Designing a nanobody against an Oceanospirillaceae cytoplasmic protein

The target is a cytoplasmic protein from Oceanospirillaceae, possibly a single domain of it: MQIDDAPDEGVIAIPYERLDKATLDAIAEDFVTREGTDYGDVEYSLQDKIAQVIEQLRRGEATLLYDPVQQTCHIQLTATLRQFGWQP

The starting nanobody, numbered sequentially rather than by an antibody scheme: EVQLVESGGGLVQPGGSLRLSCAASGGIGRFSIMGWFRQAPGKEREFVAAIMMLAGSTAYADSVKGRFTISADNSKNTAYLQMNSLKPEDTAVYYCAKVRDNNGIDWGQGTLVTVSS

Predicted structure:
Amino acid sequence: MQIDDAPDEGVIAIPYERLDKATLDAIAEDFVTREGTDYGDVEYSLQDKIAQVIEQLRRGEATLLYDPVQQTCHIQLTATLRQFGWQP
Amino acid sequence: EVQLVESGGGLVQPGGSLRLSCAASGGIGRFSIMGWFRQAPGKEREFVAAIMMLAGSTAYADSVKGRFTISADNSKNTAYLQMNSLKPEDTAVYYCAKVRDNNGIDWGQGTLVTVSS
Repeated sequence: MQIDDAPDEGVIAIPYERLDKATLDAIAEDFVTREGTDYGDVEYSLQDKIAQVIEQLRRGEATLLYDPVQQTCHIQLTATLRQFGWQP
Repeated sequence: EVQLVESGGGLVQPGGSLRLSCAASGGIGRFSIMGWFRQAPGKEREFVAAIMMLAGSTAYADSVKGRFTISADNSKNTAYLQMNSLKPEDTAVYYCAKVRDNNGIDWGQGTLVTVSS
């Protein structure tokens, strides 16, 4: 995501508030159900994990990305994007 | 879980070029990020370059802009770092990194690049 450079078809950060609730919940669900250490813990309910991700978006700790070529959305931790050189 | 196989380091004269490769085992997701960091002796590891493998979006540290180019070959799940106009200050161990789909970073073992007369 090189939003400050003039990318024609690059991934862009979009405000999560632009999505309706059902769409946002589905994206968050997809994010937390992938294999991973932080969101694969079966001790938390799916709804709790989704709520946690949406709170991270609200606090700016997660960033909603849109890929206009693939027409898909993804959630990435904001600190990870910054560590890898992007300024969302 | 992902194994990163790095290659391409070595010794090169100032002004020379090297190309680093990093192949990821396992799947590359739609927003997979791969990149390079480097660590010179006595210094902290610093960001060099990154690419979103499928989307092609790139980012570079200011110190390498215009000299280094990162690219991807998604048929091989491989990122490449083309390093041109190398300077002694580029001497470091270069570590490939891959961001997992939901969180976490997998690190390669590191590849030594030495730029010296």

All structures and binding effects here are model predictions, and experiments might show otherwise.

1. The first mutant changes the binder from A to Q at position 55 in CDR2 and from D to N at position 101 in CDR3. A55 only grazes target V11 and D67, while D101 rests against target R34. Predicted binding is enhanced, and this becomes the parent sequence. Q55 reaches V11 and D67 properly, and N101 adds a hydrogen bond to the R34 backbone. Shedding a negative charge near target E35 may also help, but the two replacements cannot be credited separately.

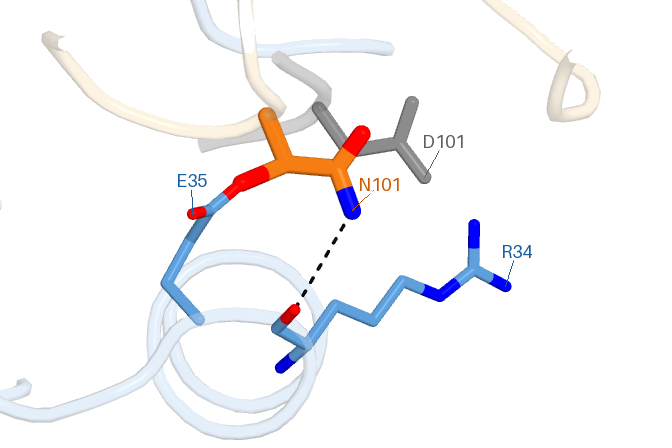
D to N at position 101 near target R34 and E35, with the old side chain gray, the new one orange and target residues blue. Dashes in these pictures mark polar contacts in a single prediction; the text counts only contacts that most of the models share.

2. Next is F to Y at position 31 in CDR1, where the ring lies against target L65 and H74. Taken alone, this mutant is expected to bind about as tightly as the parent sequence, which is retained. Y31 keeps H74, trades L65 for target R34 and makes a backbone hydrogen bond to target Q76. The hydroxyl seems tolerated without adding much.

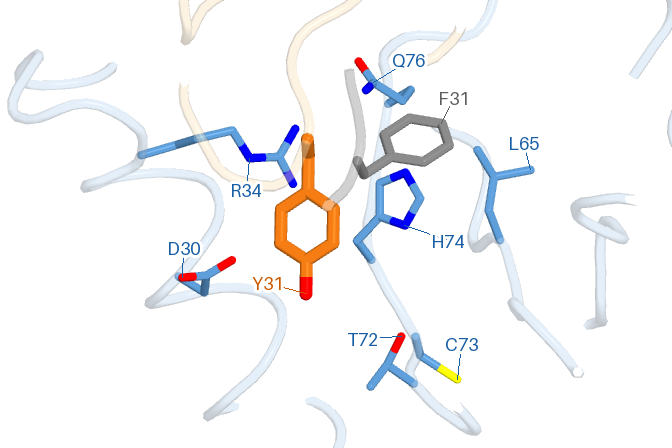
F to Y at position 31, with target R34, L65, H74 and Q76 among the residues drawn.

3. This mutant combines R to Q at position 30 with G to R at position 35, both in CDR1. R30 sits near the like charge of target R34, and G35 just brushes target F84. Modelling suggests far poorer binding, and neither replacement is kept. The binder cannot be placed reliably, so there are no new contacts to read. A long, charged arginine could crowd the space beside F84, though it is not tested alone.

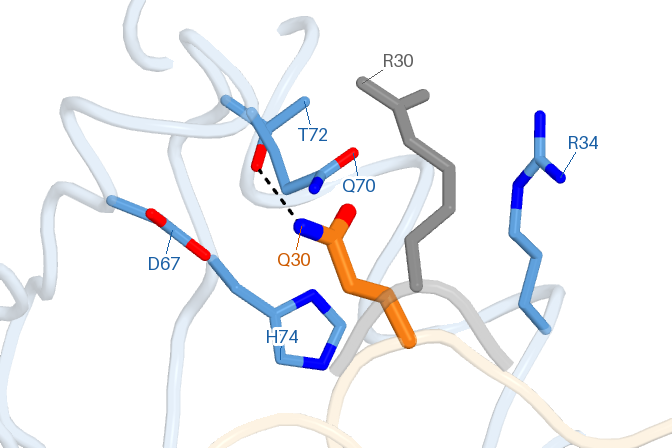
R to Q at position 30, with target R34, D67, Q70, T72 and H74.

4. V to P at position 99 alters a CDR3 residue that sits against target T80 and F84. With proline, the modelled complex seems more tightly bound, giving a new parent sequence. P99 keeps these partners while the loops adjust. Binder N101 moves its hydrogen bond from the backbone of target R34 to that of target F31, and the binder's own F31 leaves target L65 and gains a backbone hydrogen bond to target Q76. Proline probably stiffens CDR3 in a useful shape while staying compact.

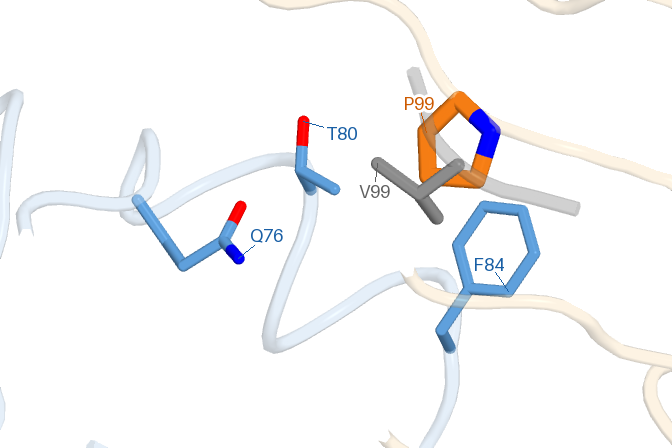
V to P at position 99, with target Q76, T80 and F84.

5. In CDR2, S to T at position 57 replaces a serine that hydrogen-bonds to target D8 and W86 and touches V11. The mutant is predicted to bind about as strongly as the parent sequence, which stays. T57 bonds instead to the V11 backbone and leans on W86, while binder N101 loses a hydrogen bond to target T37. Either small hydroxyl side chain appears to find partners here.

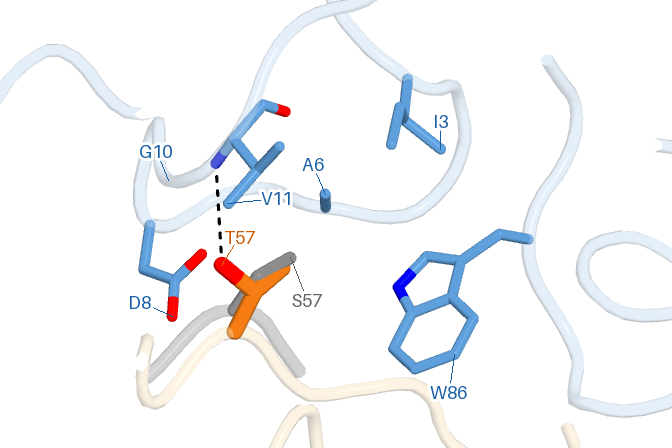
S to T at position 57, with nearby target residues including D8, V11 and W86.

6. Two CDR3 replacements come together, R to H at position 100 and N to D at position 101. R100 skims target G36 and T80, whereas N101 contacts target F31 and T37, hydrogen-bonding to the F31 backbone and to T37. Predicted affinity is severely compromised, and the pair is dropped. The binder shifts, H100 finds no lasting partner, and D101 only grazes target E35. Aspartate cannot donate a hydrogen bond as the amide can, and E35 may repel it, although H100 could share the blame.

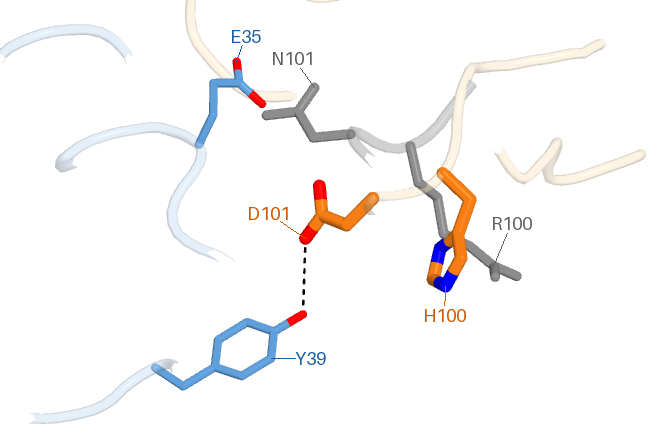
R to H at position 100 and N to D at position 101 near target E35 and Y39, with the old binder superposed on the new pose.

7. Here R to A at position 30 is examined together with N to D at position 101. In this parent R30 scarcely reaches target T72, while N101 is bonded to target F31 and T37. Predicted binding is diminished, so the parent sequence stands. A30 makes no consistent contact, D101 keeps only glancing ones, and binder F31 loses its hydrogen bond to target Q76. Since R30 was doing little, the missing amide is the likelier cause, consistent with mutant 6.

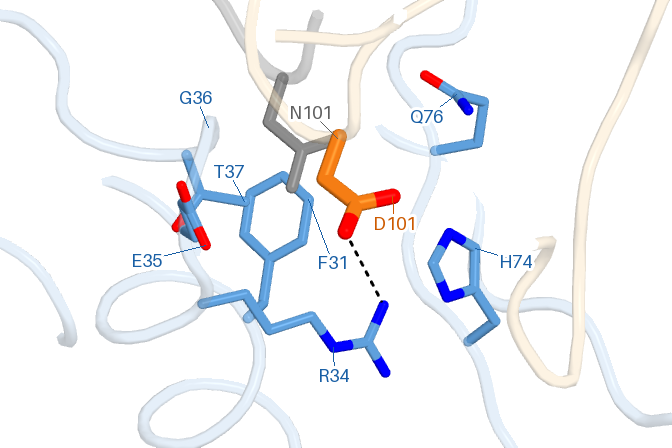
N to D at position 101, with target residues including F31, R34, E35 and T37.

8. CDR1 receives G to H at position 27 and F to T at position 31. G27 is marginally in contact with target E35; binder F31 lies against target R34 and H74, its backbone bonded to Q76. This mutant is predicted to bind less tightly than the parent sequence and is set aside. H27 meets E35, and T31 hydrogen-bonds to R34 while keeping H74 and Q76, so the contacts offer no clear explanation. Losing the aromatic surface or the glycine's flexibility could be responsible.

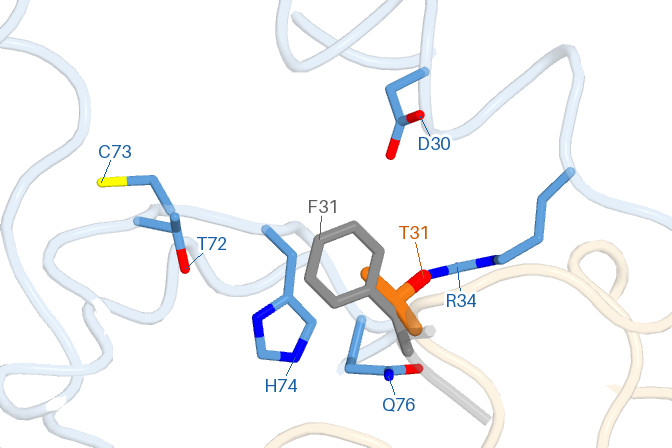
F to T at position 31, with target R34, H74 and Q76 among its neighbors.

9. Now CDR3 takes N to W at position 101 and N to Y at position 102. N101 supplies the hydrogen bonds to target F31 and T37, and N102 lightly touches target G36, D38, Y39 and L77. The calculation suggests much poorer binding, and the parent sequence is unchanged. W101 lies against target F31, I75, Q76 and L77, and Y102 against Y39. The bonds from position 101 are gone, as is the one from binder F31 to Q76, and aromatic bulk apparently fails to make up for them.

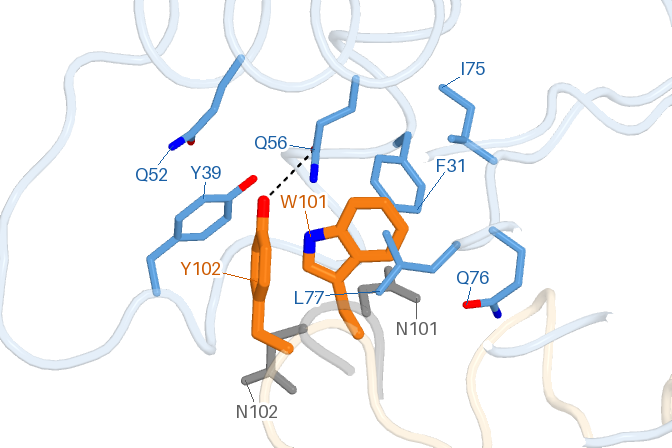
N to W at position 101 and N to Y at position 102, with target residues including F31, Y39, I75, Q76 and L77.

10. I to N at position 51 changes a CDR2 residue that has only a faint contact with target W86. The modelled complex seems far more loosely bound, and the replacement is discarded. N51 has no stable target partner, the binder shifts, and binder I33 and F31 lose target W86 and R34 respectively. Position 51 usually faces a nanobody's core, so a polar side chain probably unsettles the support for the binding loops.

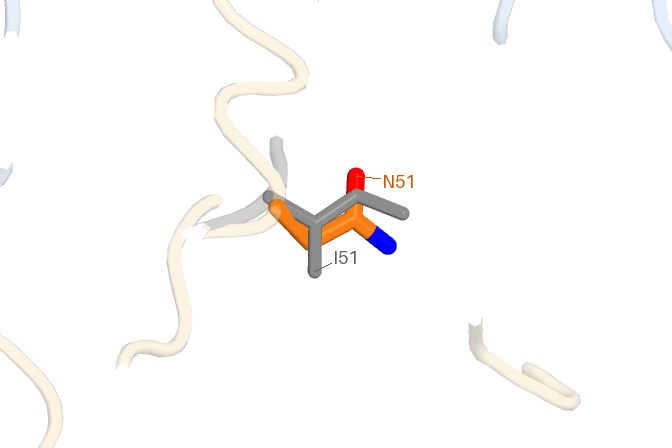
I to N at position 51, with the old binder superposed on the new pose and no target residue near enough to draw.

11. This mutant pairs I to K at position 28 in CDR1 with P to F at position 99 in CDR3. I28 grazes target E35, and P99 sits against target T80 and F84. The mutant is predicted to bind far less strongly than the parent sequence, which remains in place. No dependable binding geometry emerges. Phenylalanine may be too large for the proline's site and gives up its rigidity, but K28 may contribute too.

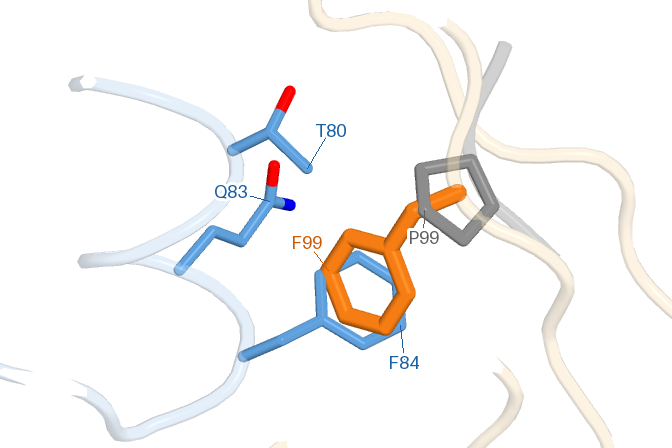
P to F at position 99 near target T80, Q83 and F84, with the mutant superposed on the earlier design's pose.

12. S to Y at position 57 again replaces the serine bonded to target D8 and W86. Computed affinity is compromised, so serine stays. Y57 contacts target V11, P68 and W86 and bonds to the Y66 backbone, but the serine's bonds disappear and binder Q55 loses V11. As threonine was tolerated, size is the probable difficulty.

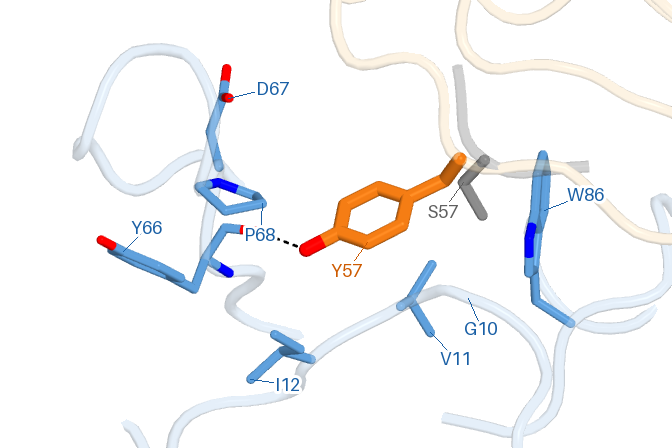
S to Y at position 57, with target residues including V11, Y66, P68 and W86.

13. Here P to Y at position 99 is examined, replacing the proline against target T80 and F84. Predicted binding is greatly diminished, and proline is retained. Y99 still touches T80 and F84, but binder N101 comes away from target F31, and framework F37 loses target Q83. With valine workable, proline better and both aromatic mutants much poorer, this site appears to need a compact residue that lets CDR3 settle.

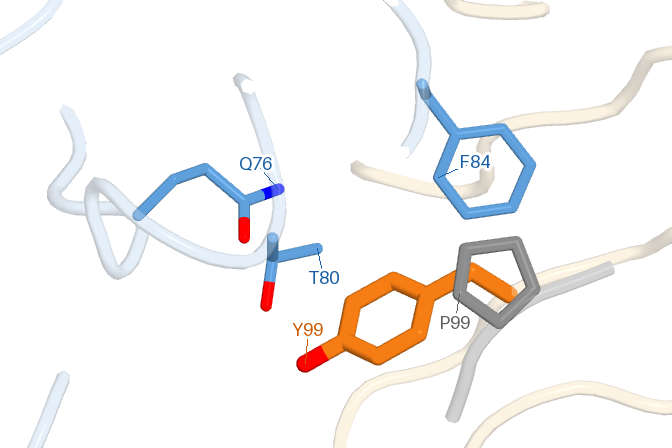
P to Y at position 99 near target Q76, T80 and F84, with the old binder superposed on the new pose.

14. F to Y at position 31 is now combined with N to G at position 103 in CDR3. Binder F31 contacts target R34, H74 and Q76, and N103 rests on target L77. This mutant is predicted to bind more tightly and becomes the parent sequence. Y31 keeps the same partners, G103 largely lets go of L77, and binder R30 settles against R34, while N101 loses its bond to target T37. These contacts do not readily explain the gain. Glycine may ease the CDR3 turn, but Y31 was neutral only in an earlier parent, so neither replacement can claim the credit.

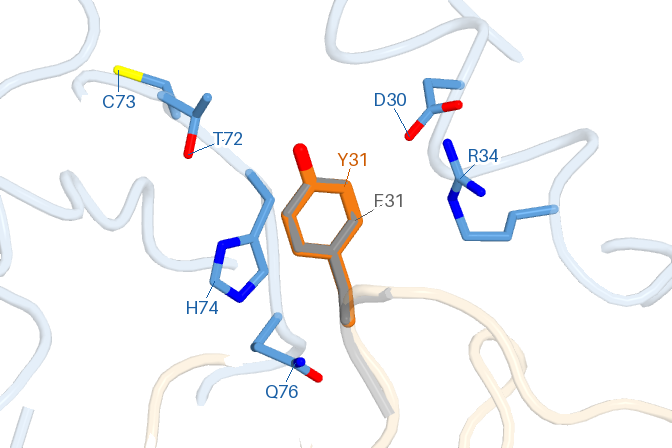
F to Y at position 31, with surrounding target residues including D30, R34, H74 and Q76.

15. Two alanines are enlarged, A to V at position 50 in CDR2 and A to I at position 97 in CDR3. Both touch target F84, and A50 also touches W86. Modelling suggests far poorer binding, and the alanines stay. V50 keeps its partners, but I97 hardly reaches F84, and binder I33 and F47 lose target F84 and G85 respectively. The branched side chains probably fill room that F84 needs, though either could be the main cause.

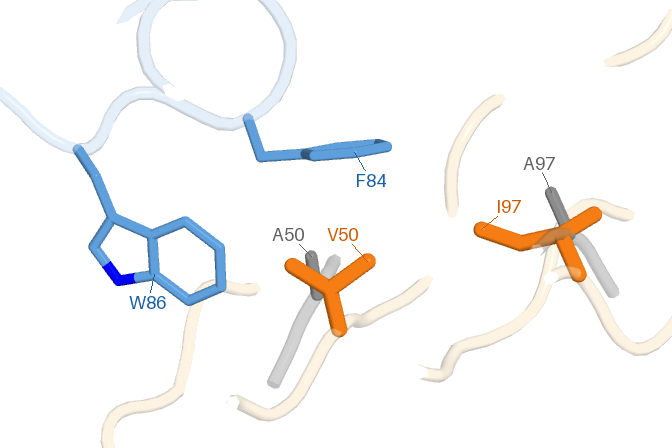
A to V at position 50 and A to I at position 97, with target F84 and W86.

16. R to S at position 30 removes an arginine that, in this parent, forms a salt bridge with target D30 and lies against target R34. The modelled complex seems about as tightly bound, and the parent sequence is kept. S30 makes no persistent target contact. The attraction to D30 may have been offset by repulsion from R34, leaving little to lose.

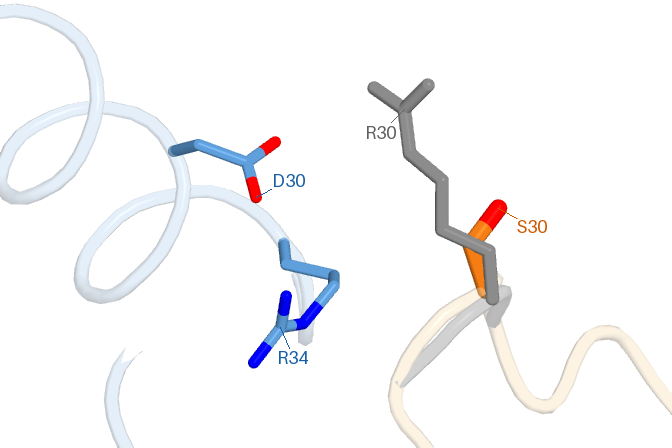
R to S at position 30, with target D30 and R34.

The best design overall is mutant 14, which carries Y31, Q55, P99, N101 and G103. It has a confidently modelled interface and is predicted to bind far better than the starting nanobody: EVQLVESGGGLVQPGGSLRLSCAASGGIGRYSIMGWFRQAPGKEREFVAAIMMLQGSTAYADSVKGRFTISADNSKNTAYLQMNSLKPEDTAVYYCAKPRNNGGIDWGQGTLVTVSS

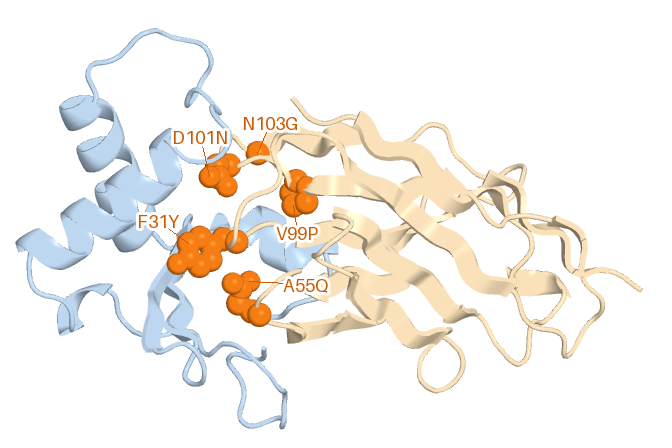
The whole final complex, with the target pale blue, the binder pale orange and side chains that differ from the start as orange spheres.

The predictions favor a binder that cradles target F84 and W86 in a hydrophobic surface. Binder I33, F37, F47, A50, A97, P99 and I105 surround F84, while I33, A50, M52 and A59 meet W86. This surface seems to need space as much as contact, so positions 35, 50 and 97 are best left small, with proline at 99 and a hydrophobic residue at 51 to support the loops.

Around that center, the models prefer a neutral amide at binder position 101 to bond with the backbone of target F31, and a small hydroxyl residue at 57 beside W86. An aromatic residue at 31 suits target R34 and H74, while Q55 reaches target V11, D67 and H74. Binder K98 forms a salt bridge with target E35, although its value is untested. Glycine at 103 belongs to the favored combination, and arginine at 30 appears dispensable. The predictions argue against aspartate at 101, aromatic bulk at 57, 99 or the 101–102 pair, a polar residue at 51, and anything that crowds target F84.